# Reshaping a minibinder for a bacterial four helix bundle protein

The target is a bacterial four helix bundle protein.

Target sequence: MIESKNDLRERTTEFALRIVRMYTQLPKTTAAQTLGKQVLRSGTSVGAQFRESQRAKSDADFINKLEGCLQEADETAYWLELLAKAGIVPVQRLEALRKETDEIIAILVTIATKVKKRVGKK

Starting binder: QSEIKGKKSLEDLSPEEQAEYFDMLGDIFLRMIDVRRGGVSKEELEELREIIDEALSKYGSVMEPEQADRLRNIAEDVDELIEEKDQ

Structure prediction before any mutation:
């Protein structure tokens, strides 16, 4: 009914759109396109995996799906790091996106930790 | 509290302050996941509302404006849900 635009579901969608926009602006060189396709897949998968976690049937299932989200977010951070360190994208142009990636990771770790504690307190 | 005053970005926070900040955000987002699933009590909604206020009060200056706006919008949604429980 009410679809909040202000939860993590929407934040990861906005993140995915920033990844898409970054990809469309990459040079057409083989290195840029190869790395860009990697970050495009992993970066857009964060939100997709998060939405899958909302359909979890148990806390254990939810934790497992959140760890999938974390895997994709960690991978995204790595590809962005490579784009910057390889000099394909100026470091300053990626700073905000890399910061957002790290924040999403920190939030997901915290959520997973809290759910694990909730399960363990039984 | 006064230790956060004047700080303008997350990088200005101590490791302990950053951990608290992400703990609060994680708590807010996890509680919103529970809200979407349904079955959240009025008391749980009131707790969530207090956490949002605390996060904005304590860490609002280091948040990106978009993040602060997200929390304010969540607070409005929570207020509406609390009112629905009263009916």
């Amino acid at each position: 009914m009410i679809e909040s635009k202000n939860d993590l579901r929407e934040r990861t969608t906005e993140f995915a759109l920033r990844i898409v926009r970054m990809y469309t602006q990459l040079p057409k060189t083989t290195a840029a396109q190869t790395l860009g396709k990697q970050v495009l897949r992993s970066g857009t998968s964060v939100g997709a995996q998060f939405r899958e976690s909302q359909r979890a049937k148990s806390d254990a299932d939810f934790i497992n799906k959140l760890e999938g989200c974390l895997q994709e977010a960690d991978e995204t951070a790595y590809w962005l790091e490579l784009l910057a360190k390889a000099g394909i994208v100026p470091v300053q142009r990626l700073e905000a996106l890399r910061k957002e990636t790290d924040e999403i990771i920190a939030i997901l770790v915290t959520i997973a930790t809290k759910v694990k504690k909730r399960v363990g307190k039984k | 509290q006064s230790e956060i005053k004047g700080k303008k970005s997350l990088e200005d926070l101590s490791p302990e302050e950053q951990a608290e900040y992400f703990d609060m955000l994680g708590d807010i987002f996890l509680r919103m996941i529970d809200v979407r699933r349904g079955g959240v009590s009025k008391e749980e909604l009131e707790e969530l509302r207090e956490i949002i206020d605390e996060a904005l009060s304590k860490y609002g200056s280091v948040m990106e404006p978009e993040q602060a706006d997200r929390l304010r919008n969540i607070a409005e949604d929570v207020d509406e849900l609390i009112e629905e429980k009263d009916q």

Every structure and every effect on binding described here is predicted by computer, not measured.

## Trial 1: E64->D

Problem: What does shortening an acidic binder loop residue with E64->D do?

Solution: It ties in silico with the parent, the best design so far, which stays. E64 only grazes target K99 and D64 has no lasting contact, so little seems to be at stake.

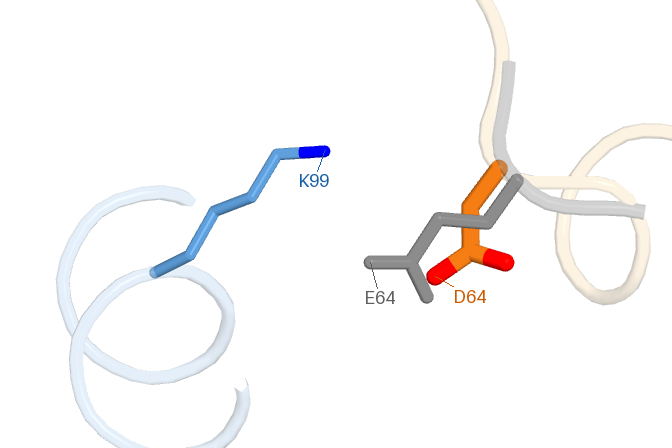
E64->D near target K99, with the old side chain gray, the new one orange and the target blue. Each close-up shows one of several predicted models, with close polar atoms joined by dashes; a bond that most other predictions lack is treated as absent in the text.

## Trial 2: F29->Y

Problem: How does adding a hydroxyl with F29->Y, in binder helix 1, fare?

Solution: It far outperforms the parent in silico and takes its place. Y29 keeps the ring's packing against target D7, L8 and I107 and adds a hydrogen bond to target R11. The gain probably comes from adding a polar link without giving up any of that fit.

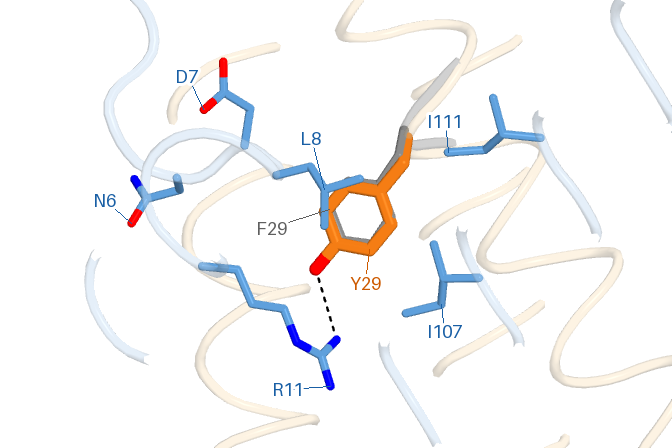
F29->Y among target D7, L8, R11 and I107.

## Trial 3: I33->G, R70->Y, N73->E

Problem: What happens when I33->G in helix 1 joins R70->Y and N73->E in helix 3?

Solution: The trio underperforms badly in silico. Glycine gives up I33's packing against target F50, Q54, F62 and I111. Y70 lies against target S4, N6 and D7, without R70's salt bridges to target E14 and E100, and E73 lets go of target N6. The whole binder shifts, and no single replacement can be blamed.

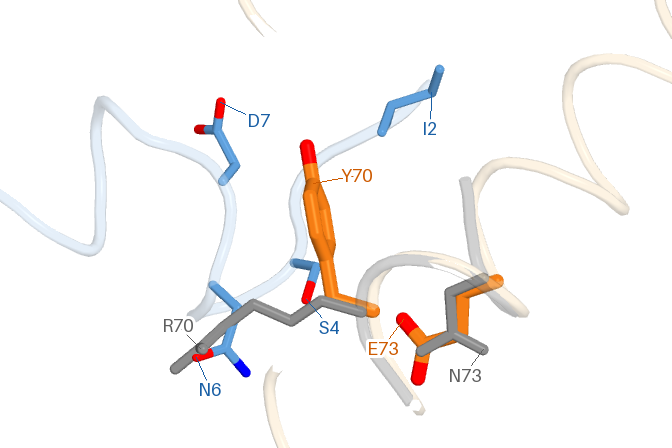
R70->Y and N73->E near target S4, N6 and D7, with the old binder overlaid on the new pose.

## Trial 4: R70->W

Problem: What does R70->W do on its own?

Solution: It underperforms the parent in silico. R70 rests against target R11, despite their like charges, and pairs with target E14 and E100. W70 settles on target N6 and D7 instead, which in this setting apparently fails to repay the lost salt bridges.

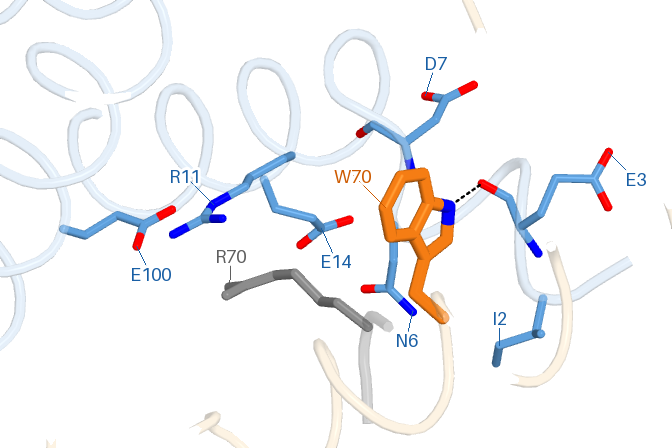
R70->W with target N6, D7, R11, E14 and E100.

## Trial 5: Y29->L

Problem: How does Y29->L, from aromatic to aliphatic, compare?

Solution: In silico, it underperforms by a wide margin. L29 reaches target I111 but loses tyrosine's contacts with target D7, L8, I107 and R11. Hydrophobicity alone seems insufficient at a site that suits a long, flat ring.

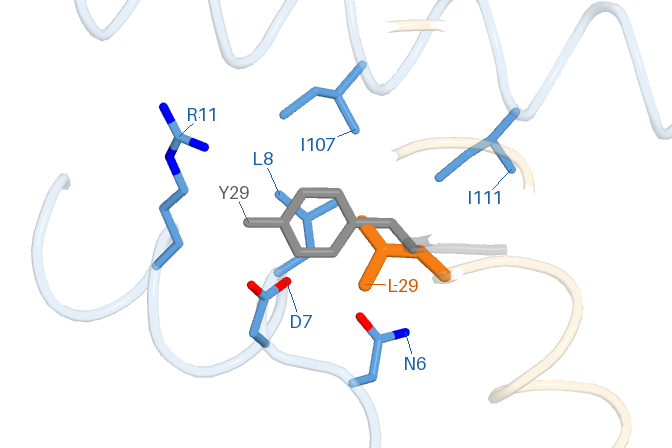
Y29->L among target D7, L8, R11, I107 and I111.

## Trial 6: N73->R

Problem: Does adding a positive charge to helix 3 with N73->R matter?

Solution: The variant runs level in silico, so N73 stays. Both side chains lean on target N6, suggesting that this contact tolerates extra length and a positive charge.

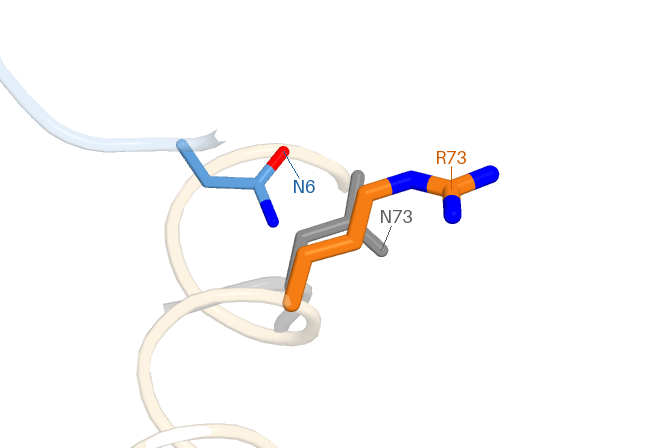
N73->R beside target N6.

## Trial 7: G26->T

Problem: What comes of adding a side chain to helix 1 with G26->T?

Solution: The replacement underperforms in silico. G26 only skims the target, while T26 meets target I107 and T110 and hydrogen bonds to target K114. However, binder F22 loses target E103 and binder L30 loses target I111. The added bulk may prop its neighbours away from the surface.

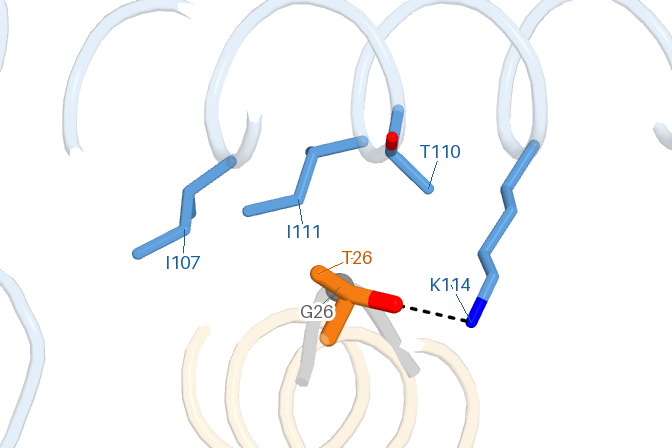
G26->T facing target I107, T110, I111 and K114.

## Trial 8: E64->T, Q67->S, R70->W

Problem: How does E64->T in the loop combine with Q67->S and R70->W in helix 3?

Solution: Together they outperform the parent in silico, and all three carry forward. T64 drops the salt bridge that the parent's E64 makes with target K99. S67 keeps glutamine's hydrogen bond to target R11 and adds one to target E103. W70 trades arginine's salt bridges for packing across target N6, E10, R11 and E14. Binder Y21 and L25 also engage target E103, and binder E66 pairs with target R18.

Since R70->W alone hurts, context evidently matters. Perhaps the smaller neighbours let the ring sit differently.

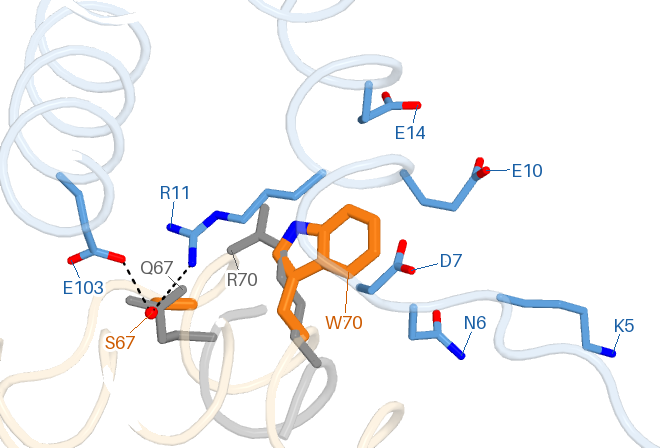
R70->W and Q67->S with target N6, E10, R11, E14 and E103.

## Trial 9: I33->S, D77->P, E84->Q

Problem: What follows from I33->S in helix 1 plus D77->P and E84->Q in helix 3?

Solution: This design heavily underperforms in silico. S33 loses isoleucine's contact with target F50. P77 touches target I2 but forfeits D77's hydrogen bonds to target K5 and N6, and proline may strain the helix. Position 84 hardly meets the target either way, making the other two likelier causes.

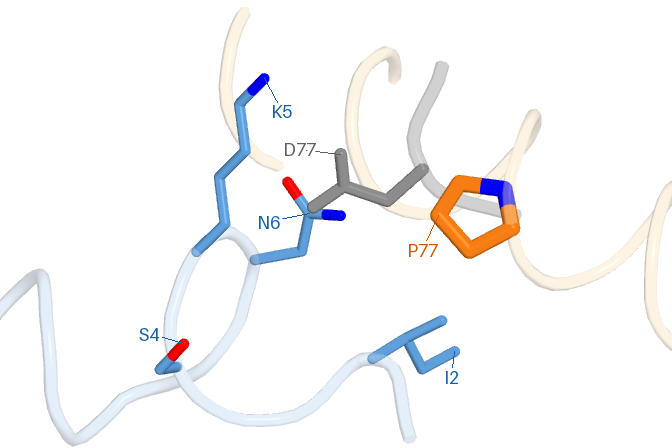
D77->P near target I2, S4, K5 and N6.

## Trial 10: E66->S

Problem: What does removing a helix 3 charge with E66->S change?

Solution: Performance in silico is about the same, and the parent stands. The salt bridge to target R18 disappears and S66 merely brushes target E100, so that bridge looks dispensable.

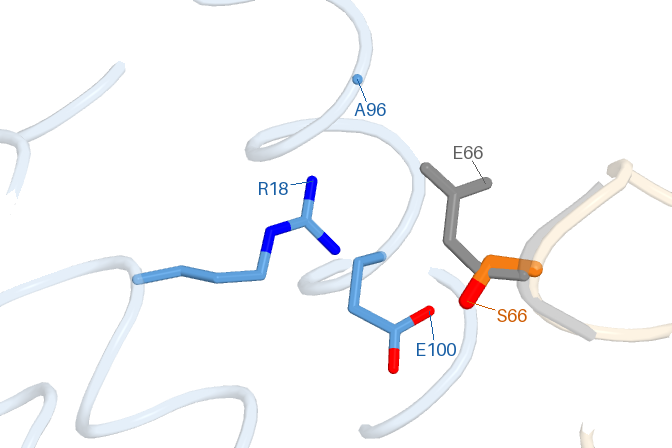
E66->S with target R18, A96 and E100.

## Trial 11: E80->A

Problem: How does trimming a helix 3 side chain with E80->A play out?

Solution: It matches the parent in silico and is not kept. E80 rests against target I2, which alanine scarcely reaches. This contact with the target's terminal loop seems to contribute little.

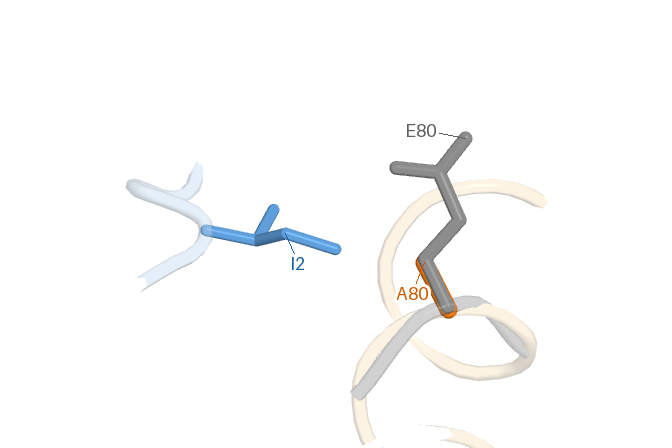
E80->A beside target I2.

## Trial 12: F22->Q, L30->I, I33->E

Problem: What do F22->Q, L30->I and I33->E do along helix 1?

Solution: They underperform sharply in silico. Q22 keeps target A106 and gains a backbone hydrogen bond with target T110, but leaves target E103. Where L30 covers target I111, K114 and V115, I30 retains only K114, and E33 loses target F50. Eroded hydrophobic packing is the likely shared cost.

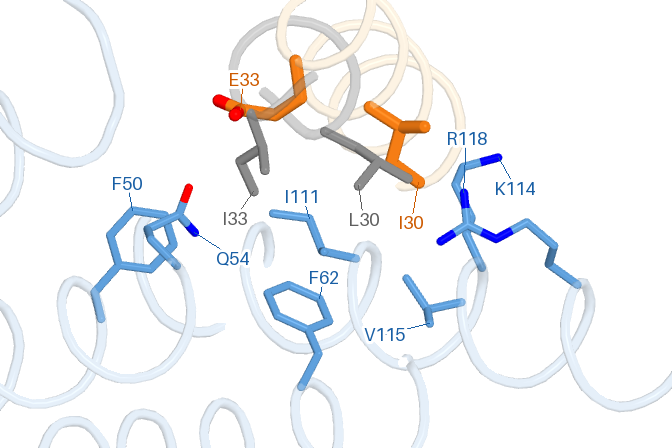
L30->I and I33->E facing target F50, Q54, I111, K114 and V115.

## Trial 13: L10->Y, L30->P, E84->Y

Problem: How does the binder respond to L10->Y in a loop, L30->P in helix 1 and E84->Y in helix 3?

Solution: It greatly underperforms in silico and cannot be placed reliably on the target, so there are no new contacts to interpret. L10 and E84 are peripheral in the parent, while L30 sits on target I111, K114 and V115. A helix-breaking proline there is a plausible but unproven cause.

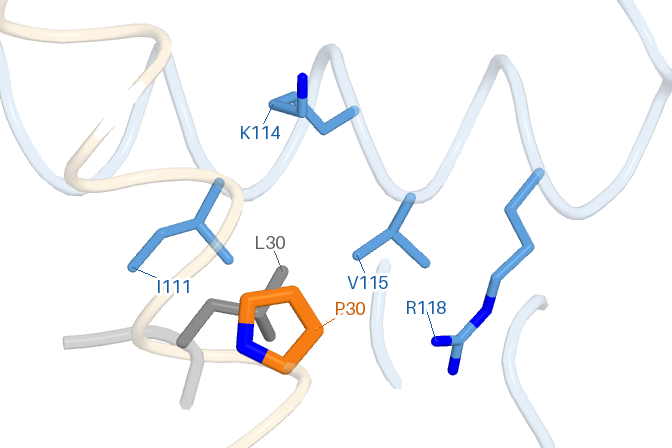
L30->P with target I111, K114, V115 and R118.

## Trial 14: W70->R

Problem: With T64 and S67 in place, what does the reversal W70->R do?

Solution: The two versions are on a par in silico, and W70 stays. Arginine exchanges the ring's broad packing for renewed salt bridges to target E14 and E100. This suggests that the gain in trial 8 owes more to position 64, 67 or both than to tryptophan.

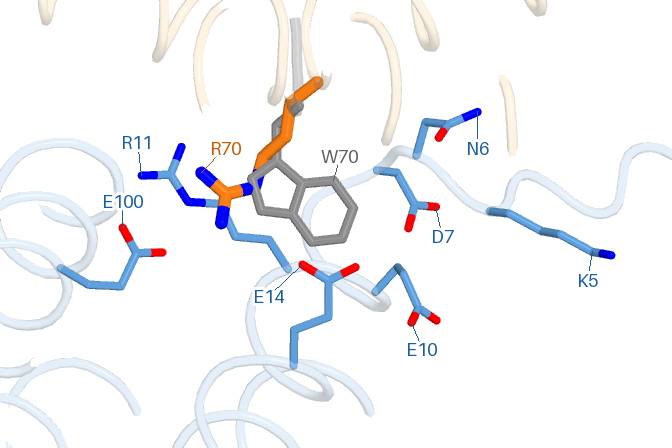
W70->R among target N6, E10, R11, E14 and E100.

## Trial 15: E80->K

Problem: Does reversing a charge with E80->K make a difference?

Solution: It is a draw in silico, leaving the parent unchanged. K80 all but loses target I2, as alanine does, so neither charge nor size appears important here.

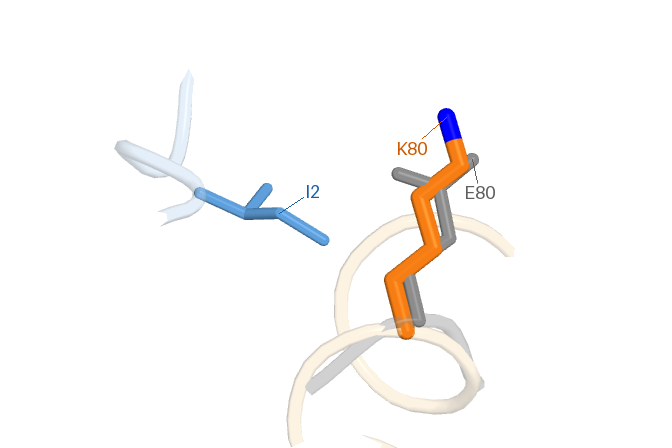
E80->K beside target I2.

## Trial 16: D27->N, L30->S, N73->F

Problem: What results from D27->N and L30->S in helix 1 with N73->F in helix 3?

Solution: The combination underperforms in silico. Position 27 still just grazes target K114, and F73 keeps the contact with target N6. Small, polar S30 gives up nearly all of leucine's packing against target I111, K114 and V115, making it the leading suspect, though it is not tested alone.

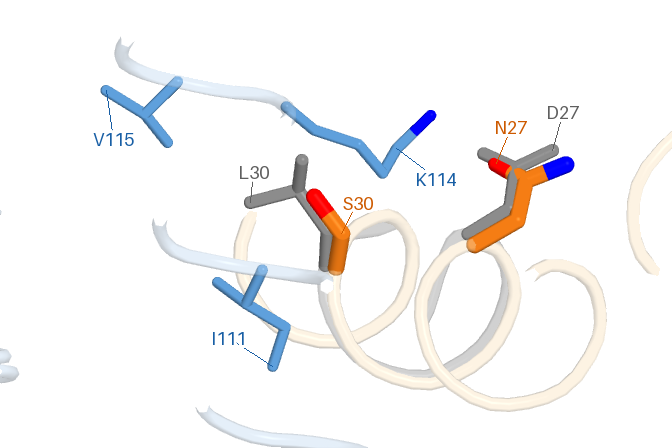
L30->S and D27->N near target I111, K114 and V115.

## Trial 17: R36->Y, E66->W, S67->E

Problem: How do R36->Y in helix 1 and E66->W and S67->E in helix 3 fare together?

Solution: In silico, they underperform severely. Y36 lies against target R9 and Q54 but lacks R36's salt bridges to target E3 and D7. W66 swaps the bridge to target R18 for packing against target R11 and E100. E67 pairs with target R11 but puts negative charge beside target E103, which binder Y21 and L25 release. Lost attraction and new repulsion may both contribute.

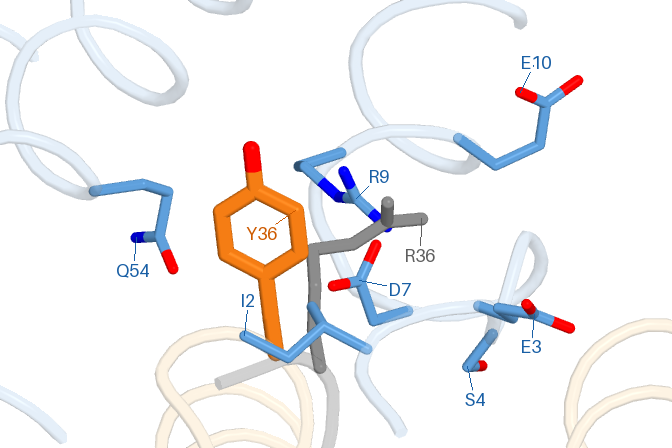
R36->Y with target E3, S4, D7, R9 and Q54.

## Trial 18: M32->L, E66->F, S67->D

Problem: What is the effect of M32->L in helix 1 with E66->F and S67->D in helix 3?

Solution: This set far underperforms the parent in silico. Neither L32 nor F66 holds a stable contact, whereas M32 brushes target S4 and D7 and E66 pairs with target R18. D67 loses serine's hydrogen bonds and sits near target E103, which binder Y21 and L25 again release. Because E66->S is tolerated, repulsion at 67 is a reasonable suspect, though the effects cannot be separated.

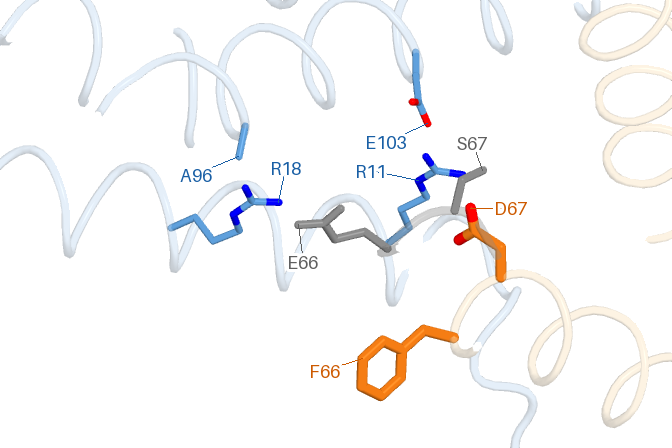
S67->D and E66->F near target R11, R18, A96 and E103.

## The final design: F29->Y, E64->T, Q67->S, R70->W

The best design comes from trial 8. It far outperforms the starting binder in silico, and its interface is predicted with confidence.

Final binder: QSEIKGKKSLEDLSPEEQAEYFDMLGDIYLRMIDVRRGGVSKEELEELREIIDEALSKYGSVMTPESADWLRNIAEDVDELIEEKDQ

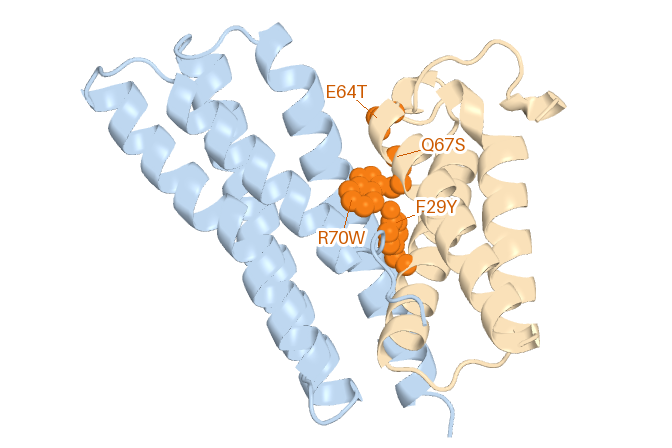
The final complex, with the target pale blue, the binder pale orange and side chains that differ from the start as orange spheres.

## What this target wants from a binder

The predictions favor a largely hydrophobic face on binder helix 1, with F22, L25, L30 and I33 covering target A106, I107, I111, V115 and F50. The clearest preference is for tyrosine at binder position 29, combining ring packing with a hydrogen bond to target R11. Glycine fares better than threonine at 26, and binder R36 complements target E3 and D7.

On helix 3, the favored design has a small, neutral hydrogen bonder at 67, linking target R11 and E103. Alongside T64 and S67, either tryptophan or arginine serves at 70, and binder D77 holds the target's loop at K5 and N6. Binder positions 66, 73 and 80 tolerate the single replacements tried.

The predictions argue against losing the ring at binder position 29. They also disfavor small or polar residues at 30 and 33, acids at 67 and prolines in the interface helices, although these warnings rest on combined replacements.